Side-chain edits to an antibody Fv against chloramphenicol acetyltransferase

A mostly helical surface that mixes nonpolar side chains with acidic and basic ones poses a double problem: a binder has to cover the nonpolar groups without stranding the charges away from water. Such a site on chloramphenicol acetyltransferase from Gammaproteobacteria was the target of an antibody Fv. No binding was measured; every structure and outcome here was predicted.

Target sequence: MFTEVGKFTSIAAAVRINPSNHPWWRPTLHHFTYRPGKYGLGENPSVLDDEVFSWREEDKVVIGHDVWIGHGAIILPGVTVGNGSIIGAGSVVTKDVPAYSIVVGNPARVLRPRFEDDSFGPRLEALAWWNWNDEQIAMALPLFQKDTREFLAYFENMQ

Starting design: VH: QVQLQQSGGGSVKPGGSLKLSCSASGFTFDDYLLSWVRQTPEKRLEWVASMLSEDLISYPDTVKGRFTISRDTVKNIVYLQMSSLRSEDTAMYYCVRRRRPKVYWGQGTTVTVSS VL: DVLLTQTPLSLPVSLGEQASISCRSSQSIPPNNPVKSLEWYLQKPGQSPKLLIYKISNRASGVPDRFSGSGSGTDFTLKISRVEAEDLGIYYCFQRGLLGDTFGGGTKLEIK

Backbone model:
Amino acid sequence: MFTEVGKFTSIAAAVRINPSNHPWWRPTLHHFTYRPGKYGLGENPSVLDDEVFSWREEDKVVIGHDVWIGHGAIILPGVTVGNGSIIGAGSVVTKDVPAYSIVVGNPARVLRPRFEDDSFGPRLEALAWWNWNDEQIAMALPLFQKDTREFLAYFENMQ
Amino acid sequence: QVQLQQSGGGSVKPGGSLKLSCSASGFTFDDYLLSWVRQTPEKRLEWVASMLSEDLISYPDTVKGRFTISRDTVKNIVYLQMSSLRSEDTAMYYCVRRRRPKVYWGQGTTVTVSS
Amino acid sequence: DVLLTQTPLSLPVSLGEQASISCRSSQSIPPNNPVKSLEWYLQKPGQSPKLLIYKISNRASGVPDRFSGSGSGTDFTLKISRVEAEDLGIYYCFQRGLLGDTFGGGTKLEIK
Repeated sequence: MFTEVGKFTSIAAAVRINPSNHPWWRPTLHHFTYRPGKYGLGENPSVLDDEVFSWREEDKVVIGHDVWIGHGAIILPGVTVGNGSIIGAGSVVTKDVPAYSIVVGNPARVLRPRFEDDSFGPRLEALAWWNWNDEQIAMALPLFQKDTREFLAYFENMQ
Repeated sequence: QVQLQQSGGGSVKPGGSLKLSCSASGFTFDDYLLSWVRQTPEKRLEWVASMLSEDLISYPDTVKGRFTISRDTVKNIVYLQMSSLRSEDTAMYYCVRRRRPKVYWGQGTTVTVSS
Repeated sequence: DVLLTQTPLSLPVSLGEQASISCRSSQSIPPNNPVKSLEWYLQKPGQSPKLLIYKISNRASGVPDRFSGSGSGTDFTLKISRVEAEDLGIYYCFQRGLLGDTFGGGTKLEIK
């Protein structure tokens, strides 16, 4: 299904992203209404159901950079997951997730910000370190191993 | 206003030790890169130590093992402990705050190493 | 370690003329490198060095636009389009890095 995933995003096992919706407005939910050839109904394989597939294309999922999606989580169609956010294991994400937040549950709700200091998220976004090339990341590794305050302080001192 | 006030220089024989101090006002050390830079009599500038945190300290090979940068965040003082001093360590020593908008230099402290 | 070689060591100039100072690095310094930066400093007699240019080409606050920095890879240049008396002194290129810093040997800008 239509899904975009940002750089450095970690997706644990058993995660389902953008599971296909069925056309709830039709007289039947059944697959045969948009893939009739698969069931021997109207055996013209070149005729695609533009309504259902166009509708599904409108419900893309966008997952940001540096996201951690926990084991067994489900990301429903049409959701945007902000940069640096954390999706708790087994969560069912039904709505957009703010950047640098932690969400848990079914339906998922914001548990708390990722950082106690609310300035860290916007400052990490301004750095956009996920756009650095591999050599730059490797050279910066000692700083990635520090806490976020030290990391931000170092690179802001390089200005 | 940011100020860096230095002290602790002087004359010493080869093999001796000195501790330089740099007192900061107008900022706290927590998010600022602090450095020591020396200028030789020949007017060459040489970096000799940097510190952002206890885990982020660096030295050039020429002084590694002989010089130690440290700080007291309560007193707002950065130190340079120099040992096993040599005649080529004779210089004007500056403490430097690396900036987010501006670099600040202390007034300089003269260290002379001679027999 | 990064080594910086400046040329010339002494640059006599007439007031109002252009001056150009070269700095060559032993290692590449890519533009927008997050852990390395190439800078230029001016030191006037009796004063501490002052930052002129950071990140190869950016003028520090209060630096006149007659100063410009350029270069890529290992070759960098500081230009002064019209030298004034206040521009005289010793110019240093400088490399900042995570593992250490290096100054060039200096270029003395002086009156012919």

Binder residues are labelled heavy or light and numbered sequentially along each chain, without an antibody numbering scheme. Each trial edited the baseline, meaning the best design up to that point, and was compared with it.

1. Heavy D31N in CDR-H1 and heavy L52P in CDR-H2 together made the binder, according to the prediction, far worse at holding the target. Heavy D31 had formed a salt bridge with target R149 and contacted A153 and N157, while heavy L52 had rested against target Y154. The variant could not be placed reliably. Loss of the charge or distortion of the loop by proline could have been responsible, but the edits were not separated.

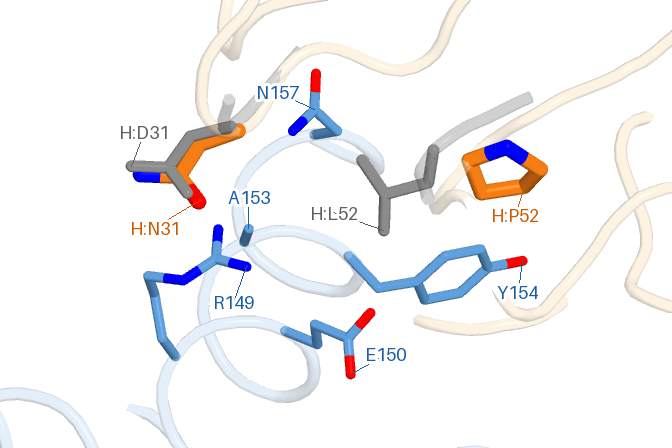
Heavy D31N and L52P laid onto the earlier pose, with old side chains gray, new ones orange and target residues, including R149, Y154 and N157, blue. The close-ups each come from a single predicted structure, whose polar contacts are dashed; some don't hold up in repeat predictions, and the text doesn't count them.

2. Carrying heavy R100K in CDR-H3, the modelled complex appeared less stable than the baseline. The arginine had only grazed target N157 and Q159, and no dependable pose emerged with lysine. Because the charge was preserved and the old contacts were faint, the loss remained unexplained.

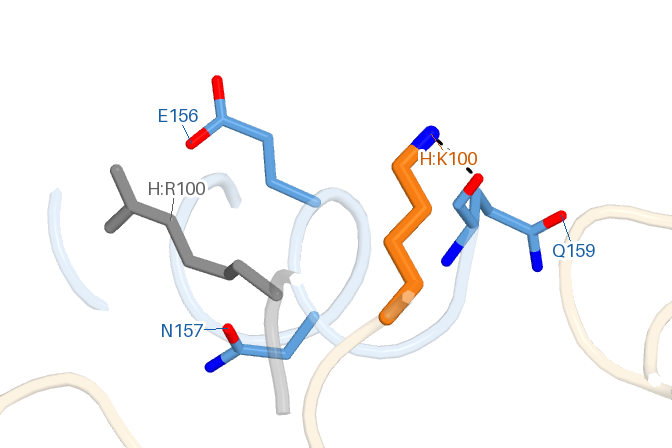
Heavy R100K with target E156, N157 and Q159.

3. According to the structural model, heavy D30T in CDR-H1 left binding essentially unaffected. Aspartate and threonine both lay at the fringe of target R149, suggesting that this negative charge contributed little. The edit was not kept.

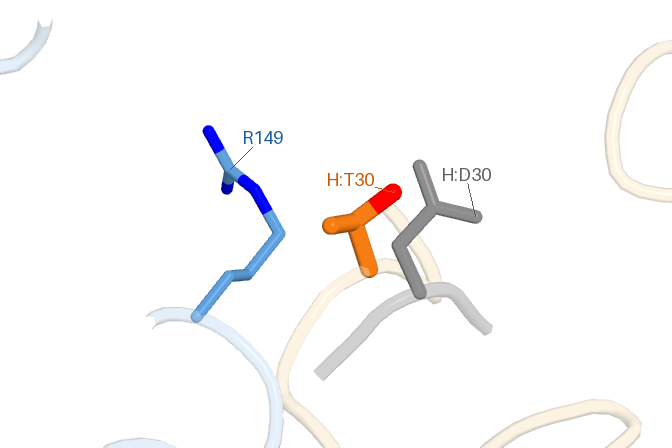
Heavy D30T with target R149.

4. Under heavy R99H in CDR-H3, interaction with the target was predicted to be strongly disfavoured. The arginine had made marginal contact with target E156 and N157, and the variant's placement was uncertain. Histidine, shorter and mostly neutral, may have forfeited an attraction to the glutamate.

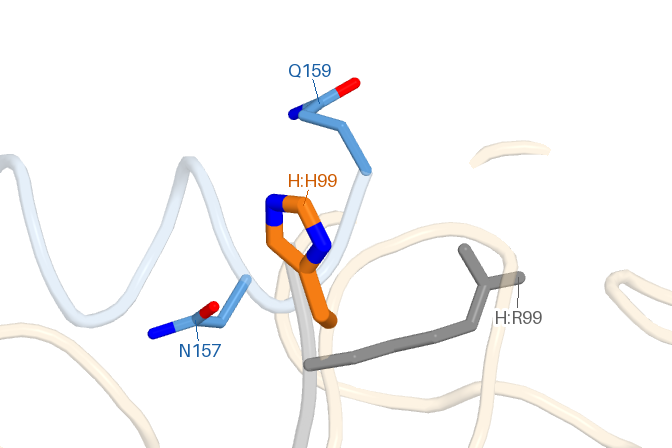
Heavy R99H with target N157 and Q159.

5. With heavy S53R in CDR-H2, the computed grip on the target was looser than before. Serine had fitted against target E150 and hydrogen-bonded to it. Arginine offered a complementary charge but yielded no trustworthy pose, perhaps because it was too long for the space.

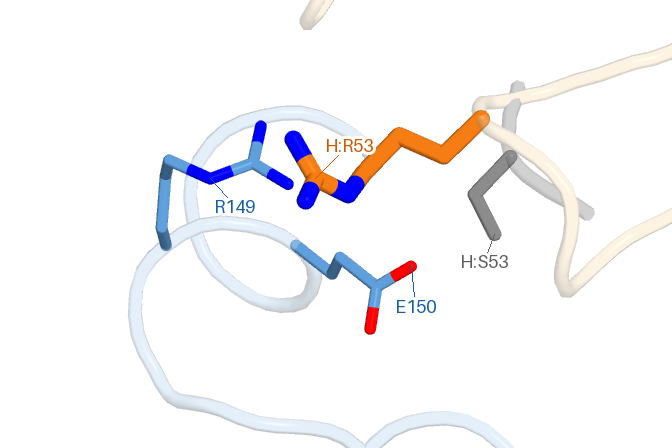
Heavy S53R laid onto the earlier pose, with target R149 and E150.

6. For heavy L56I in CDR-H2, the upshot was that predicted binding improved. Leucine had lain against target L143 and K146; isoleucine also reached E150 and Y154, so branching nearer the backbone apparently suited this surface. Light L98 and L99 gained contact with target M139, although CDR-L1 gave up contacts with target Q136, A140 and F155. This variant became the baseline.

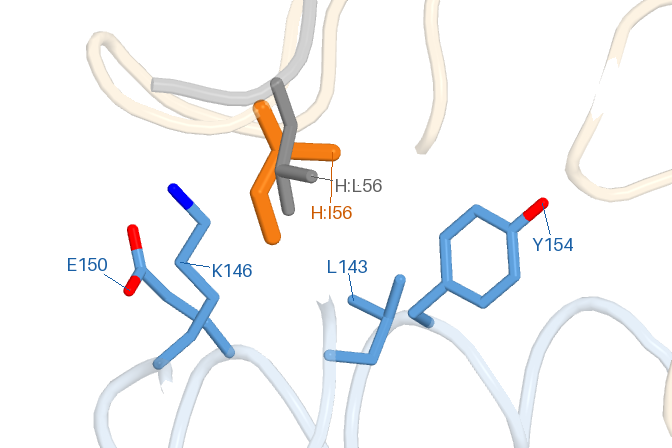
Heavy L56I with target L143, K146, E150 and Y154.

7. According to the prediction, heavy Y32N in CDR-H1 made the binder worse at holding the target. Both residues merely brushed target N157, but light L99 lost its contact with target M139. The ring may have mattered indirectly, by supporting the arrangement of the loops.

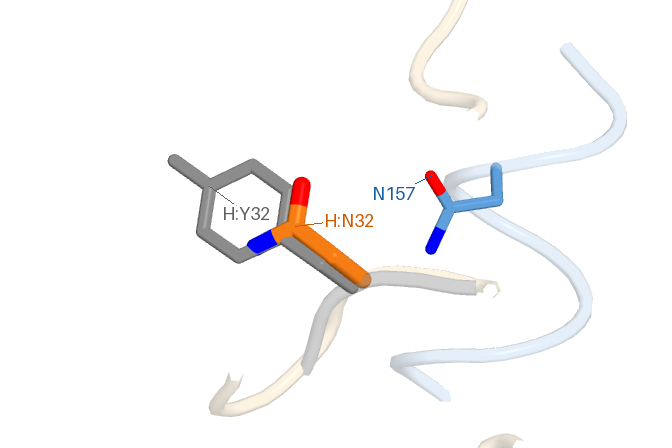
Heavy Y32N with target N157.

8. Carrying light G97Q in CDR-L3, the computed complex appeared less stable than the baseline. Neither residue did more than skim target Y154. Light V35 and K36 gained contacts, whereas heavy I56 parted from target L143, and light L98 and L99 from target M139. Glycine possibly allowed a loop shape that glutamine hindered.

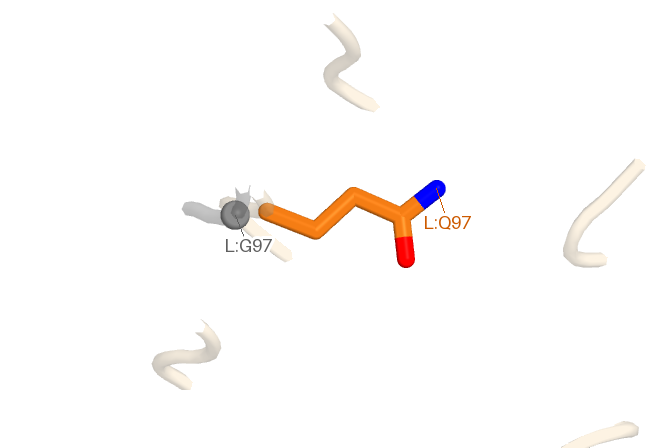
Light G97Q, with no target residue near enough to be drawn.

9. According to the structural model, light L98I in CDR-L3 increased binding. Both side chains met target A140 and Y154, but isoleucine exchanged M139 and L143 for F155. Light V35 also gained contact with target Q136, and light K36 with target M139. A better fit against the aromatic rings was a plausible cause, and the edit was carried forward.

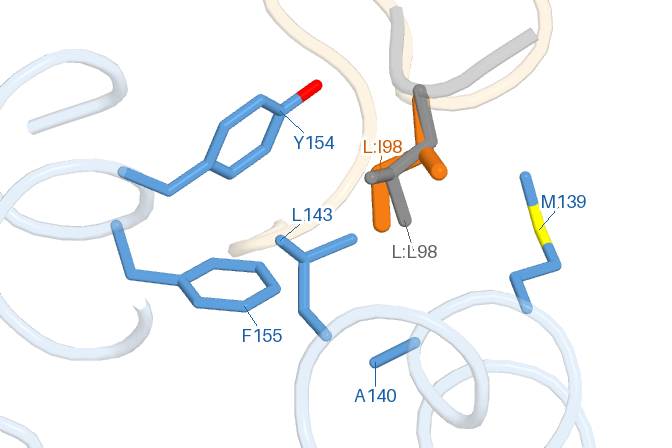
Light L98I with target M139, A140, L143, Y154 and F155.

10. Under light I98H, interaction with the target was expected to be strongly disfavoured. Histidine lay against target M139 instead of A140, Y154 and F155, and heavy D55 lost its packing against target K146. A flat, polar ring seemed a poor replacement for an aliphatic group on this hydrophobic patch.

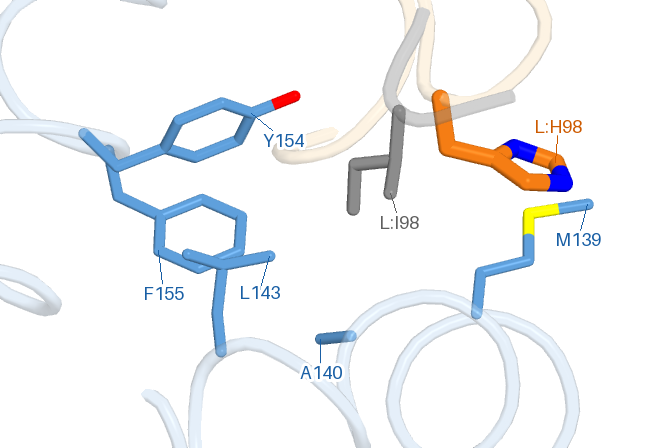
Light I98H with target M139, A140, L143, Y154 and F155.

11. With heavy D31E and heavy R100V together, the predicted grip was tighter than before. Heavy residue 31 switched its salt bridge from target R149 to R123 and kept its contacts with A153 and N157, though it approached the like charge of target E156. Heavy R100 had lain against target Q159 and hydrogen-bonded to its backbone; valine covered both M158 and Q159 and formed a hydrogen bond with target N157, backbone to backbone. Further hydrogen bonds joined the backbone of heavy L33 to target N157, and those of light G97 and L99 to target Y154, while light I98 left target A140. Both edits were kept, although this trial alone could not apportion the gain.

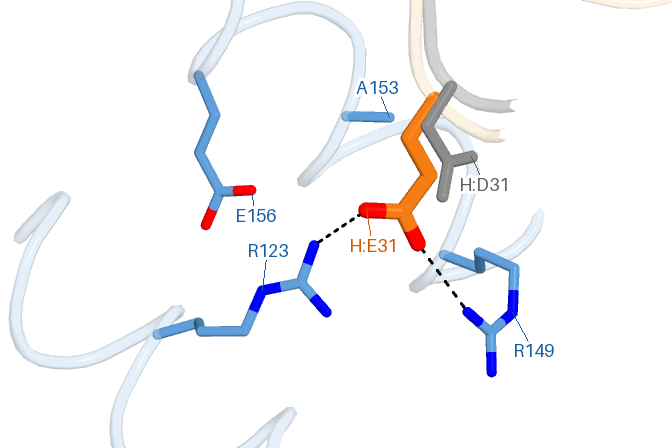
Heavy D31E with target R123, R149, A153 and E156.

12. For light L99F in CDR-L3, the upshot was that modelled binding held roughly steady. Leucine had engaged target Y154 through packing and a backbone hydrogen bond, whereas phenylalanine lay on target M139. Light I98 regained target A140, but heavy V100 lost its contacts with target N157 and M158, and light G97 its bond to target Y154. Gains and losses may have cancelled, and the baseline stood.

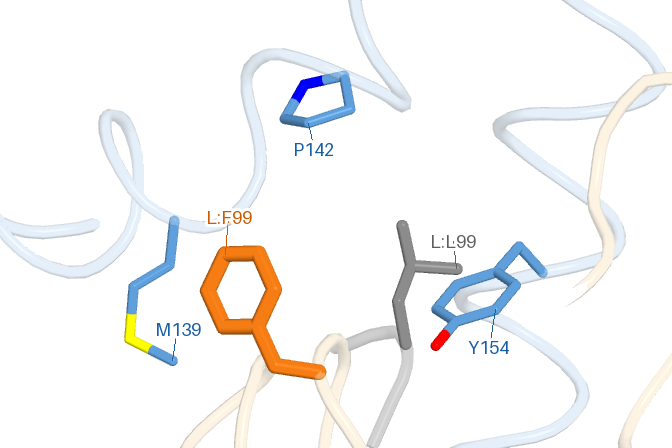
Light L99F with target M139, P142 and Y154.

13. Heavy L52Y and heavy I56L together made the binder, according to the prediction, far worse at holding the target. Between them, the old CDR-H2 residues had covered target L143, K146, E150, A153 and Y154; the variant had no reliable placement. Restoring leucine undid an earlier gain, and tyrosine may have crowded the helix, but their shares of the loss were unknown.

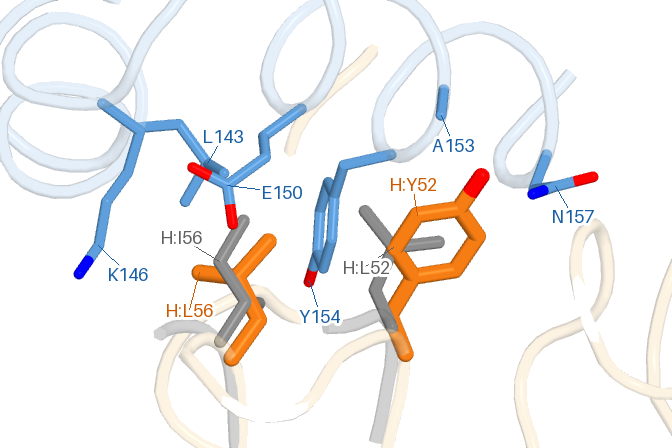
Heavy L52Y and I56L with target L143, K146, E150, A153 and Y154.

14. Carrying the reversion heavy E31D, the modelled complex appeared about as stable as the baseline. Aspartate retained the contacts with target A153 and N157, shedding both the salt bridge to R123 and the unfavourable proximity to E156. This pointed to heavy R100V as the main source of the gain in trial 11. Glutamate remained in the baseline.

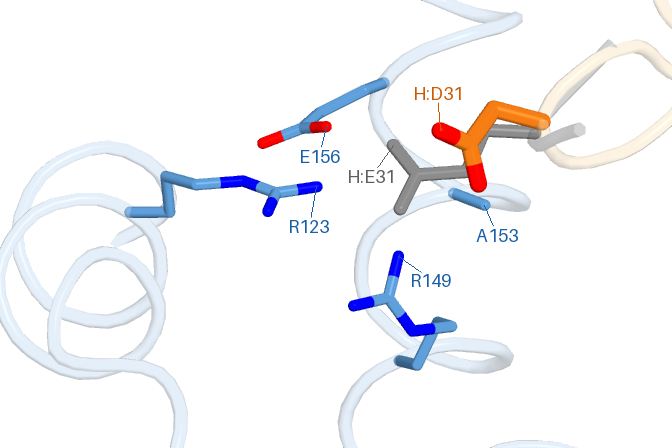
Heavy E31D with target R123, R149, A153 and E156.

15. According to the structural model, light N33S in CDR-L1 left binding largely unchanged. Asparagine had hydrogen-bonded to target Q136, which the shorter serine scarcely reached. The bond was apparently worth little, perhaps because water could replace it. The edit was not adopted.

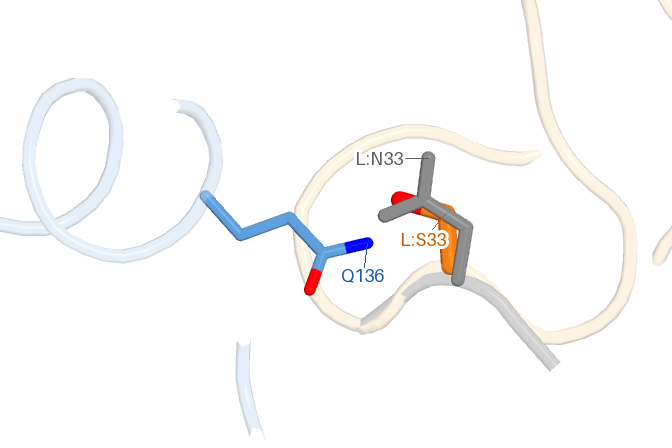
Light N33S with target Q136.

16. Under light I98P, interaction with the target was predicted to be strongly disfavoured. Isoleucine had by then spanned target M139, L143, Y154 and F155, of which proline retained only M139. Heavy L52 also separated from target E150, and heavy I56 from target L143 and Y154. Proline's short reach and constrained backbone probably disturbed how both chains sat.

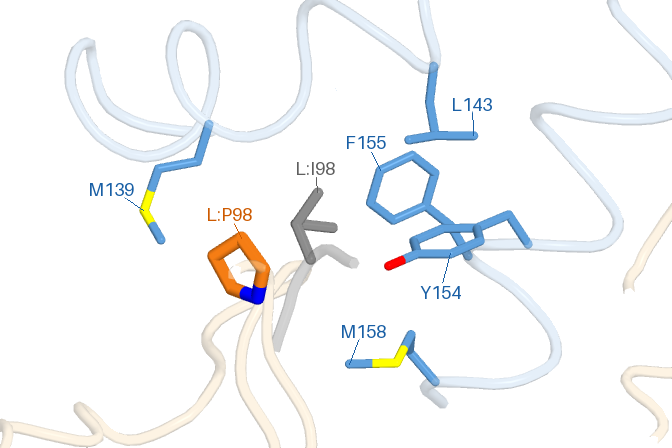
Light I98P with target M139, L143, Y154, F155 and M158.

The best design was that of trial 11, carrying heavy D31E, L56I and R100V and light L98I. It was predicted to bind far better than the starting design, with moderate confidence in the modelled interface.

Final design: VH: QVQLQQSGGGSVKPGGSLKLSCSASGFTFDEYLLSWVRQTPEKRLEWVASMLSEDIISYPDTVKGRFTISRDTVKNIVYLQMSSLRSEDTAMYYCVRRRVPKVYWGQGTTVTVSS VL: DVLLTQTPLSLPVSLGEQASISCRSSQSIPPNNPVKSLEWYLQKPGQSPKLLIYKISNRASGVPDRFSGSGSGTDFTLKISRVEAEDLGIYYCFQRGILGDTFGGGTKLEIK

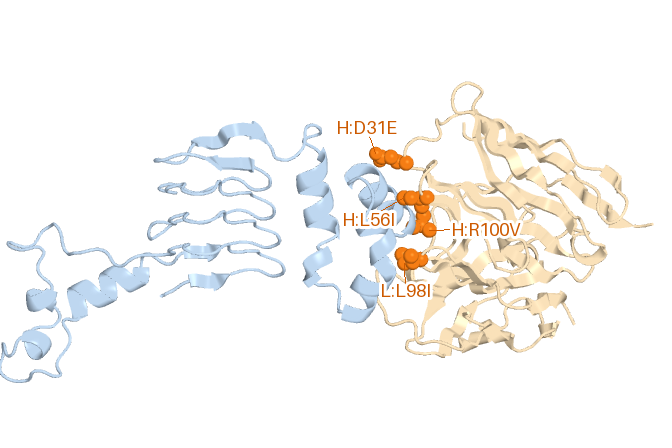
The whole final complex, with the target pale blue, the binder pale orange and side chains that differ from the start as orange spheres.

Overall, the predictions favoured branched aliphatic side chains: isoleucine at heavy 56 and light 98 against the patch around target L143 and Y154, and probably valine at heavy 100 beside target N157 to Q159. They also supported keeping the small serine at heavy 53 against target E150 and the arginine at heavy 99, which formed a salt bridge with target E156 in the final model. Heavy Y32 and light G97 were preferred to their replacements despite little side-chain contact. Leucine seemed advisable at heavy 52, although it was never edited alone, while heavy 30 and 31 and light 33 and 99 tolerated the single edits tried. The predictions argued against histidine or proline at light 98, histidine at heavy 99, lysine at heavy 100 and arginine at heavy 53, even with an opposite charge close by.